The target is a pyridoxamine 5'-phosphate oxidase family protein from a Chloroflexota bacterium. Its binding site lies mostly on β-strands, with a few loop residues alongside, and the binder is a nanobody of 114 residues.

Target sequence: MIDWTEELLTQIEAFSRVALSYPGIDGYPVVLPLPLAFDRDKRCFTLPIPHQRPVPASMEQVSLTLLRYDEQMKGERYLLLYGHMTETGKDWTFTPSHVVLRQWRRRA

Starting nanobody: QVQLVESGGGLVQAGGSLRLSCAASGSISSFVLMGWYRQAPGKQRELVAAIIFDGTINYADSVKGRFTLSRDNAKNTVYLQMNSLKPEDTAVYYCNVLVFREYWGQGTQVTVSS

In silico complex, binder last:
């Protein structure tokens, strides 16, 4: 269960690059780079997935990785979200259910 | 499903070199992140080096200039070349691959004696 604090919401909005990952029906994992499109009020992401995409084996075991360069750490930070996706018109929606935060530490 | 096989750890004197290998199972054509983390006794696991989906390679400040991450796509293998090793590099090194979930290797011990 995600604790949707204002801090978390603000952190999500600071990212600029997104990678969607899901299991493909052919048995190989799929990774799709996407722009960040977060809906703060609905707590979900819009996925402008290209027409020609590998068919997912599951819509329920999907991950979304947010990445940004951190000037203070001088490296990439990422925020890993686990959840599911659903079709909404021409786009898909990712609804997160778990947060797995990973950070590069420069001074540990 | 992804399985990771790590190798290349061991005992080495300060100033020496080691090369760690992490072979991922199957033919992985895409990934979010592949790389290495390490954990010394009593410390938190920390990033050492990683390559992400756009080709960017990130290194911890403490290893820049000494460690080199490289990749062999034909073998689905990522390597960590560790040069000019110091006692403070002593840790268990874990391979990490992120696709639709995180996959971790079993860890390989690196011990640098002074």
């Amino acid at each position: 269960m995600i604790d949707w604090t204002e801090e978390l919401l603000t952190q999500i909005e600071a990212f600029s690059r997104v990678a969607l990952s899901y299991p493909g029906i052919d048995g190989y994992p799929v990774v799709l780079p996407l722009p960040l499109a977060f809906d703060r009020d609905k707590r979900c992401f819009t996925l402008p997935i290209p027409h020609q995409r590998p068919v997912p084996a599951s819509m329920e075991q999907v991950s979304l990785t947010l990445l940004r360069y951190d000037e203070q750490m001088k490296g990439e930070r990422y925020l890993l979200l686990y959840g599911h996706m659903t079709e909404t018109g021409k786009d898909w929606t990712f609804t997160p259910s778990h947060v797995v935060l990973r950070q590069w530490r420069r001074r540990a | 499903q992804v399985q990771l096989v790590e190798s290349g750890g061991g005992l080495v004197q300060a100033g020496g070199s080691l090369r760690l290998s992490c072979a991922a199972s199957g033919s992985i054509s895409s990934f979010v992140l592949m790389g290495w983390y390490r954990q010394a006794p009593g410390k938190q696991r920390e990033l050492v080096a990683a390559i992400i989906f756009d080709g960017t390679i990130n290194y911890a400040d403490s290893v820049k200039g000494r460690f080199t991450l490289s990749r062999d796509n034909a073998k689905n293998t990522v390597y960590l070349q560790m040069n000019s090793l110091k006692p403070e590099d002593t840790a268990v090194y874990y391979c990490n691959v992120l696709v639709f979930r995180e996959y971790w290797g079993q860890g390989t011990q690196v011990t640098v004696s002074s």

All structures and binding effects described here are computed predictions, not measurements. Numbering runs sequentially along each chain and follows no antibody scheme. Each step makes substitutions in the current lead, initially the starting nanobody, and they are kept only if the variant improves on it.

Step 1 combines Ile52His in CDR2 with Val99Phe in CDR3. Ile52 rests against the target's Glu76, while Val99 touches target Pro29 and hydrogen-bonds through its backbone to Ser21. Next to the current lead, the variant is predicted to bind worse. No reliable binding arrangement emerges, so crowding by the phenyl ring is only a conjecture.

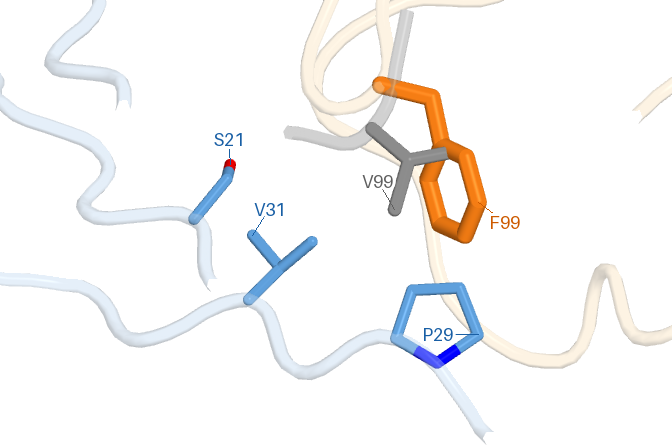
Val99Phe near target Ser21, Pro29 and Val31, with the old side chain gray, the new one orange and target residues blue. Only one of the repeated predictions is pictured each time, with dashes for its possible hydrogen bonds; the discussion ignores those that don't recur across predictions.

Step 2 introduces Ser30Pro in CDR1 and Leu98Asp in CDR3. Ser30 hydrogen-bonds to the backbone of target Pro29 and touches Val31; Leu98 lies on target Thr65 and Leu80. In simulations of the complex, the variant is predicted to bind less favorably. Its placement is uncertain, but proline cannot donate a hydrogen bond, and aspartate puts charge where hydrocarbon meets hydrocarbon.

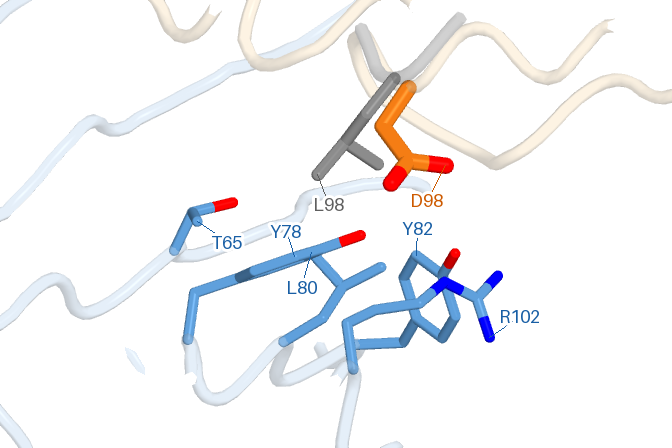
Leu98Asp with target Thr65, Tyr78, Leu80, Tyr82 and Arg102.

Step 3 makes Ser30Val and Phe31Arg, replacing the same serine and a CDR1 ring that grazes target Val31. Judged against the lead, the pair confers diminished predicted binding. The model finds no dependable orientation. Either the lost hydroxyl or a charge beside a nonpolar patch could be responsible.

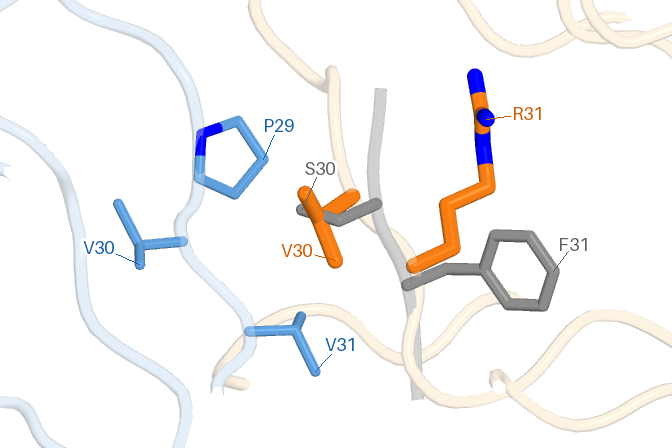
Ser30Val and Phe31Arg, overlaid on the lead's pose, near target Pro29, Val30 and Val31.

Step 4 pairs Ile52Lys, beside target Glu76, with Phe100Tyr in CDR3. Phe100 nestles against target Ser21, Tyr22, Pro23 and Pro29, and its backbone bonds to Ser63. With these substitutions, the complex is expected to be far less stable. It has no well-defined structure to explain why, though placing lysine near a glutamate evidently guarantees nothing.

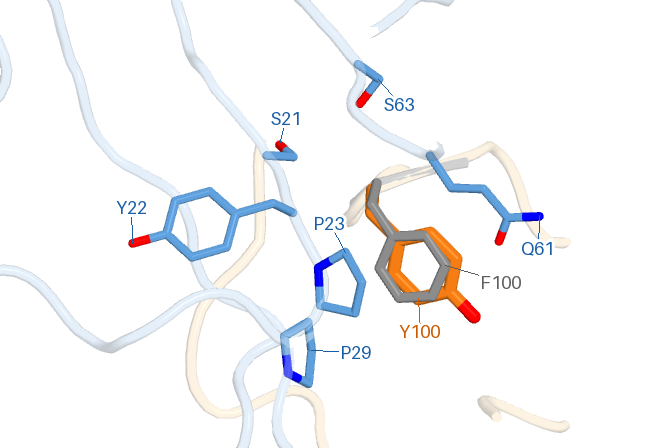
Phe100Tyr, overlaid on the lead's pose, among target Ser21, Tyr22, Pro23 and Pro29.

Step 5 brings Leu33Phe and Val99Ala. Leu33, in CDR1, contacts target Tyr78 and Trp104, and Val99 sits on target Pro29. The binder bearing both is predicted to stick far better and becomes the current lead. The nanobody shifts: Phe33 meets Tyr78, while Ala99 keeps Pro29 and trades the backbone bond to Ser21 for one to Ser63. The binder's Val2 and Phe31 also reach Pro29, and its Asn58 reaches Trp104, although a few other contacts lapse. The smaller alanine may permit this reseating, but neither substitution is tested alone.

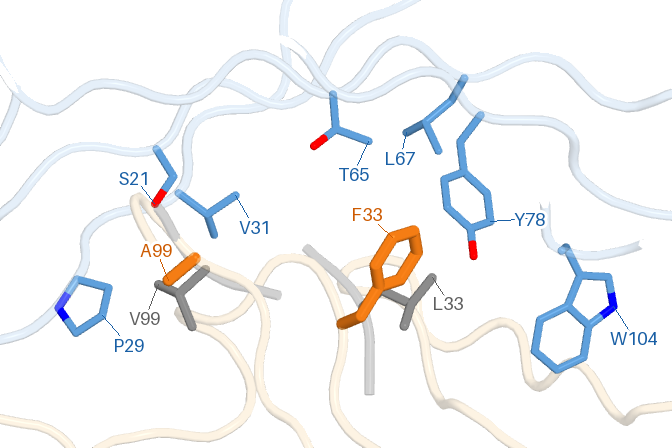
Val99Ala and Leu33Phe with target Ser21, Pro29, Tyr78 and Trp104.

Step 6 tries Phe31Ile and Leu98Gly, whose original side chains cover target Pro29 and Leu80, respectively. Next to the lead, predicted binding is far worse. No trustworthy geometry results. Both substitutions remove nonpolar surface, and glycine may also loosen CDR3.

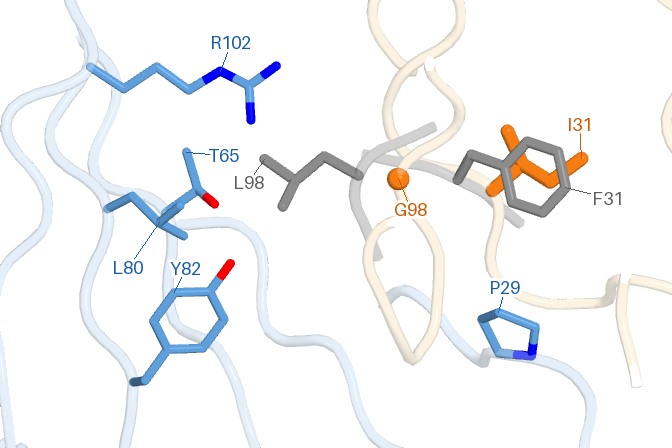
Leu98Gly and Phe31Ile, overlaid on the lead's pose, near target Pro29, Thr65 and Leu80.

Step 7 makes Asp54Phe and Leu98Phe. Asp54, in CDR2, forms a salt bridge with target Arg17, and Leu98 touches target Leu80. The variant is computed to bind less favorably than the lead. Phe54 spreads over Arg17, Pro33 and Leu67, and Phe98 adds Tyr82, but the binder's Phe31 leaves Pro29 and its Val32 leaves Ala19. The new packing apparently fails to repay these losses and the missing charge pair.

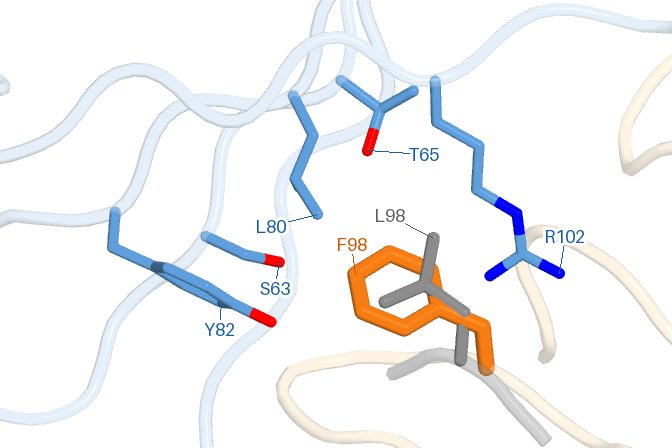
Leu98Phe beside target Thr65, Leu80 and Tyr82.

Step 8 combines Ser29Phe with Ala99Leu. Ser29, in CDR1, only brushes target Val31, whereas Ala99 engages target Pro29 and Ser63. The pair is predicted to confer diminished binding. Phe29 finds target Tyr28 and Leu99 retains Pro29, but the nanobody moves, the Ser63 bond disappears, and the binder's Val2 and Phe31 lose Pro29. Leucine may be too large for the seating that alanine allows.

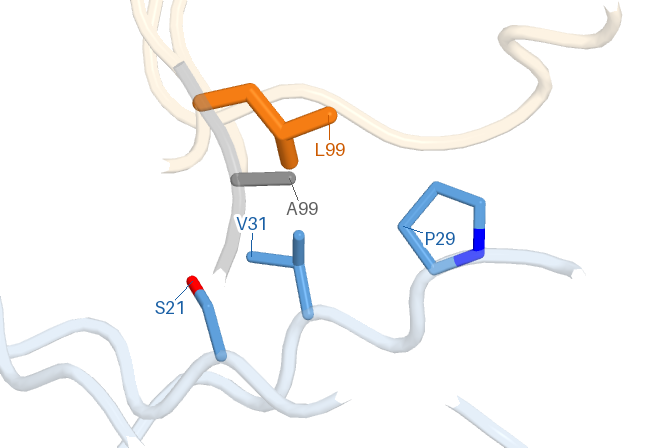
Ala99Leu near target Ser21, Pro29 and Val31.

Step 9 introduces Phe31His and Asp54Ser, altering the ring on target Pro29 and the partner of target Arg17. The resulting complex is expected to be far less stable. Its structure is unresolved, but histidine is more polar than phenylalanine and serine cannot form a salt bridge, so both could contribute.

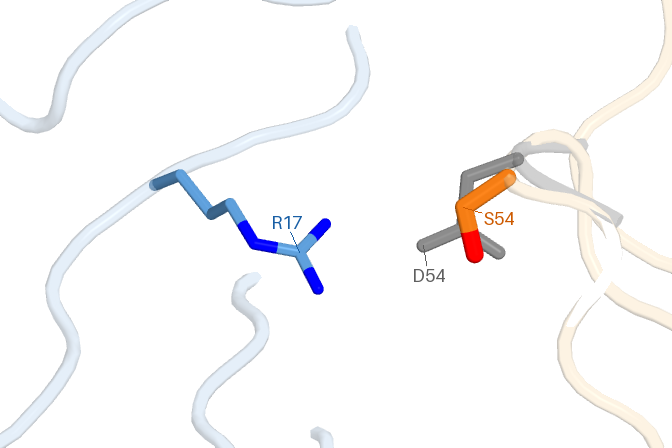
Asp54Ser, overlaid on the lead's pose, beside target Arg17.

Step 10 makes Met34Val and Ile52Ala. Met34, in CDR1, has no persistent contact with the target, and Ile52 leans on target Glu76. This binder is predicted to stick better and takes over as the current lead. Neither new residue touches the target steadily, though the binder's Phe33 gains target Leu67. The contacts explain little; the smaller side chains may help the loops settle.

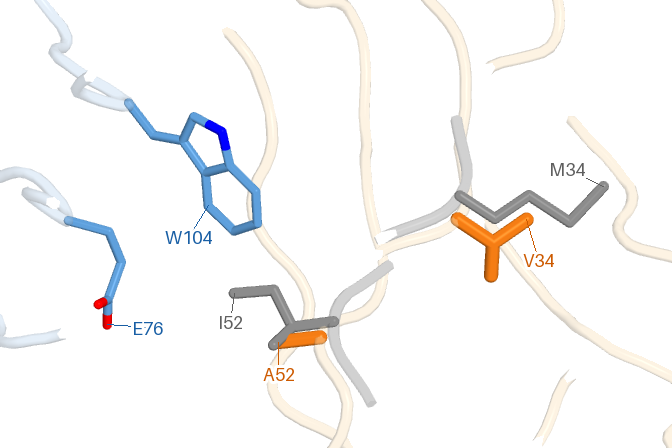
Ile52Ala and Met34Val with target Glu76 and Trp104.

Step 11 pairs Val32Pro with Ala52Asp. Val32, in CDR1, fits against target Ala19 and Thr65, while Ala52 makes no lasting contact. Compared with the lead, the variant is predicted to bind far worse. The model cannot place it reliably. Proline may distort the loop, and aspartate may be repelled by target Glu76.

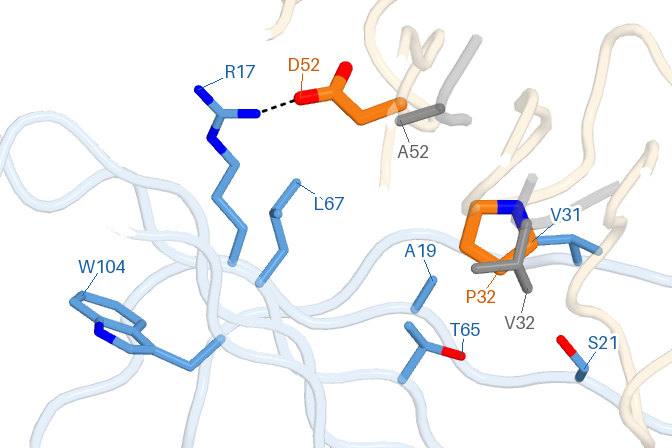
Val32Pro and Ala52Asp with target Arg17, Ala19, Val31 and Thr65.

Step 12 tries Thr56Val and Phe100Leu. Thr56, in CDR2, skims target Arg17 and Glu76; Phe100 contacts target Ser21, Tyr22, Pro23, Pro29 and Gln61, with a backbone bond to Ser21. In simulations, the variant is predicted to bind less favorably. Val56 stays peripheral, and Leu100 keeps most of the ring's neighbors, but positions 99 and 100 exchange backbone partners and the binder's Phe31 loses Pro29. A flat ring probably fills this proline-lined spot better.

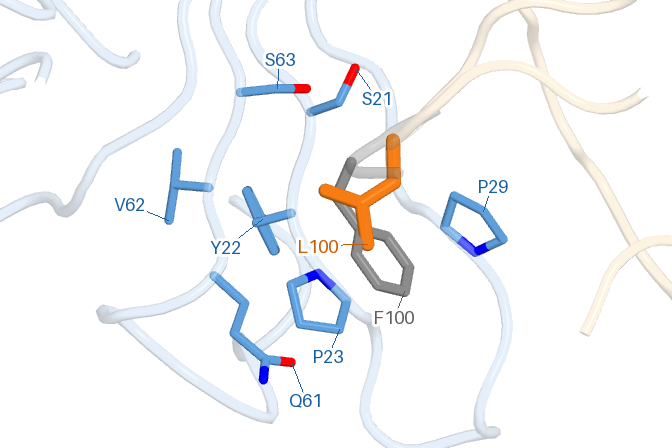
Phe100Leu among target Ser21, Tyr22, Pro23, Pro29 and Val62.

Step 13 brings Phe31Tyr and Phe33Arg. Phe31 lies on target Pro29, and Phe33 now spans target Thr65, Leu67, Tyr78 and Trp104. Against the lead, the pair confers greatly diminished predicted binding. Tyr31 preserves its contact, whereas Arg33 retains only Tyr78, to which it also hydrogen-bonds. That bond may not offset the cost of bringing a charge into a largely nonpolar patch.

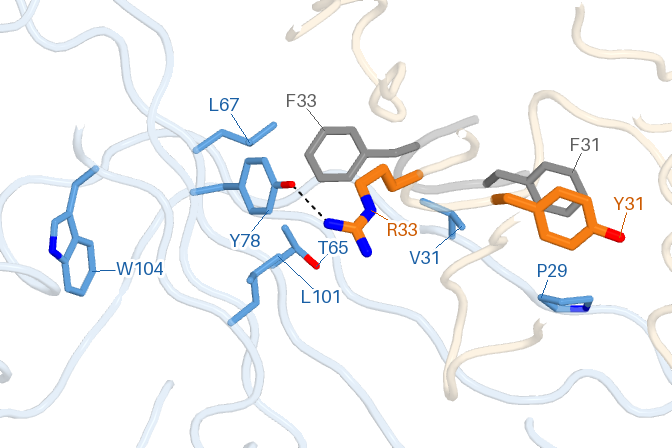
Phe33Arg and Phe31Tyr with target Pro29, Leu67, Tyr78 and Trp104.

Step 14 combines Ser30Phe and Val32Asn. Ser30 by now just grazes target Pro29, Val30 and Val31, and Val32 contacts target Ala19 and Thr65. With both substitutions, the complex is expected to be far less stable. Phe30 gains no real foothold, and Asn32 hydrogen-bonds to Thr65 but abandons Ala19. A polar amide seems a poor replacement for valine's nonpolar fit.

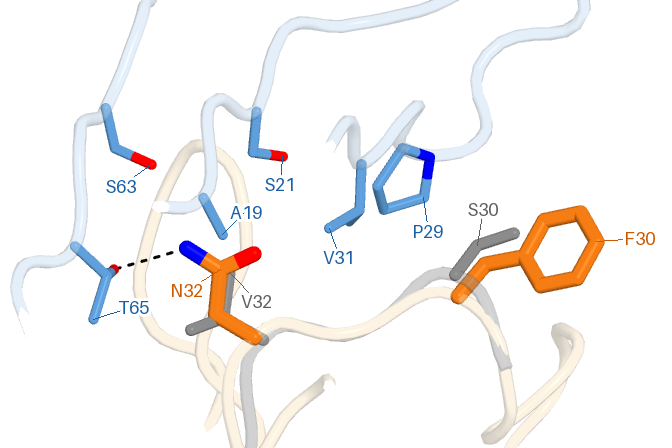
Val32Asn and Ser30Phe near target Ala19, Pro29, Val31 and Thr65.

Step 15 makes Ser30Glu and Phe33Met, replacing the lightly engaged serine and the ring between target Thr65, Leu67, Tyr78 and Trp104. The binder is predicted to stick better and becomes the current lead. Glu30 hydrogen-bonds to the backbone of target Val31, Met33 keeps only Tyr78, and the binder's Val2 gains target Tyr28. Glutamate's reach may supply an anchor while methionine keeps position 33 nonpolar, but their contributions cannot be separated.

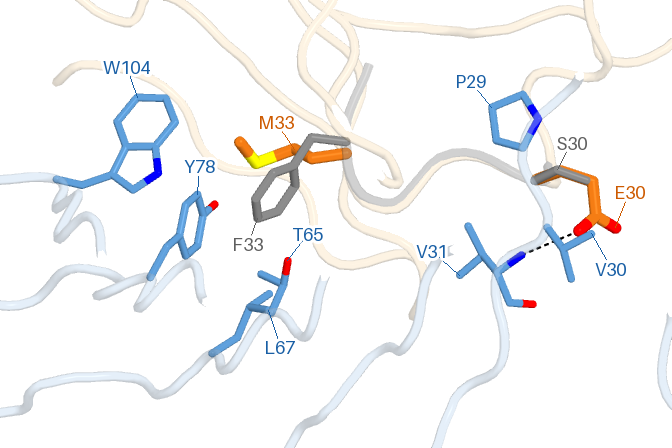
Phe33Met and Ser30Glu with target Val31, Leu67, Tyr78 and Trp104.

Step 16 introduces Asn96Trp and Ala99Leu in CDR3. Asn96 scarcely meets target Arg102, and Ala99 holds target Pro29 and Ser63. Next to the lead, predicted binding is worse. Trp96 reaches target Tyr78, but the nanobody shifts, Leu99 lacks the Ser63 bond, and the binder's Val2 and Phe31 come off Pro29. The echo of step 8 suggests that leucine causes the displacement.

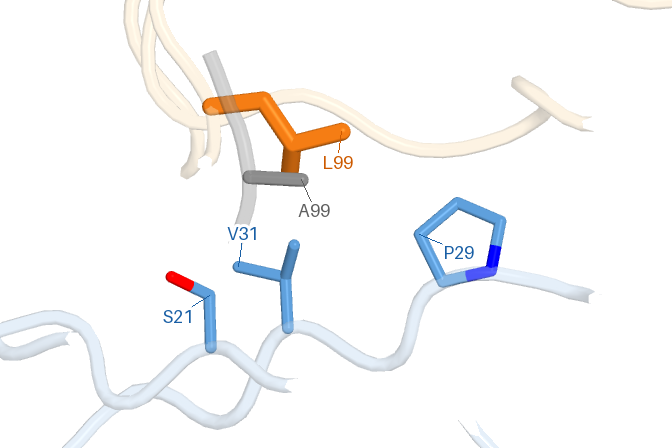
Ala99Leu beside target Ser21, Pro29 and Val31.

Step 17 pairs Glu30Phe with Ala99Asp. Glu30 bonds to the target's Val31 backbone, and Ala99 engages target Pro29 and Ser63. The variant is computed to bind far less favorably. Phe30 loses the hydrogen bond, and although Asp99 keeps alanine's contacts, the binder moves and its Val2 and Phe31 again leave Pro29. The lost anchor and a charge against proline are both plausible causes.

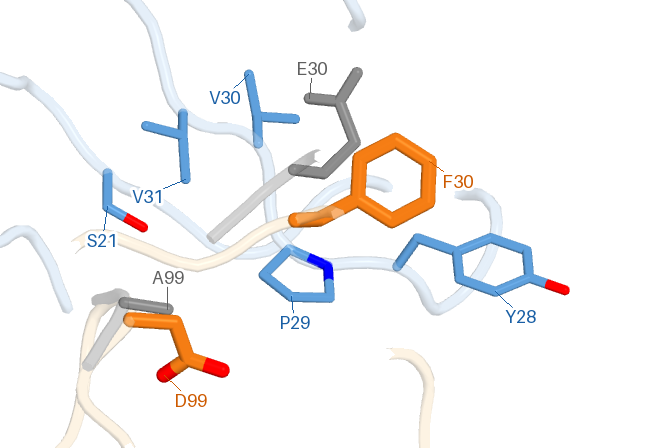
Ala99Asp and Glu30Phe with target Ser21, Tyr28, Pro29 and Val31.

The best design overall is the lead from step 15, which carries Ser30Glu, Leu33Met, Met34Val, Ile52Ala and Val99Ala. It is predicted to bind far better than the starting nanobody, through a confidently modelled interface.

Final nanobody: QVQLVESGGGLVQAGGSLRLSCAASGSISEFVMVGWYRQAPGKQRELVAAIAFDGTINYADSVKGRFTLSRDNAKNTVYLQMNSLKPEDTAVYYCNVLAFREYWGQGTQVTVSS

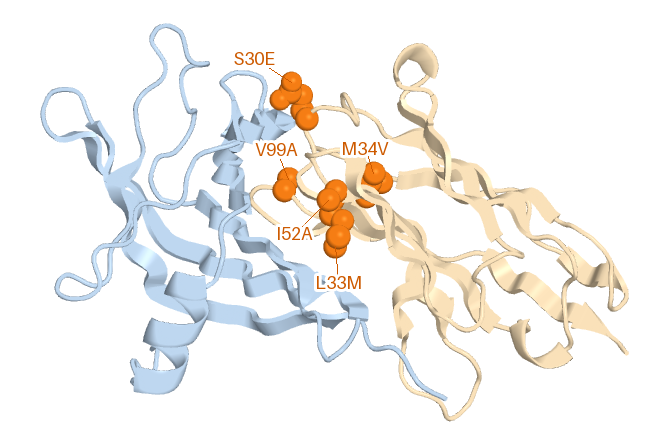
The final complex, with the target pale blue, the binder pale orange and side chains that differ from the start as orange spheres.

The predictions favor a binder that surrounds target Pro29 with nonpolar groups: Val2, Phe31, a small Ala99 and the ring of Phe100. The backbones of the last two bond to target Ser63 and Ser21. Further across the strands, the binder's Val32 covers Ala19, Val31 and Thr65, Met33 meets Tyr78, Leu98 meets Leu80, Phe53 lies on Ala19, Pro33 and Leu67, and Leu47 and Asn58 touch Trp104. Polar residues are favored where they have a definite partner on the target: Glu30 with the Val31 backbone, Asp54 with Arg17, Asp61 with Arg106, and Glu102 with Arg102.

Because every substitution comes paired with another, the cautions are inferences. The predictions favor keeping binder positions 52 and 99 small and uncharged, keeping charge away from 31, 33 and 98, and avoiding proline at 30 and 32. They also disfavor added bulk that wins a local contact while pulling the nanobody away from target Pro29.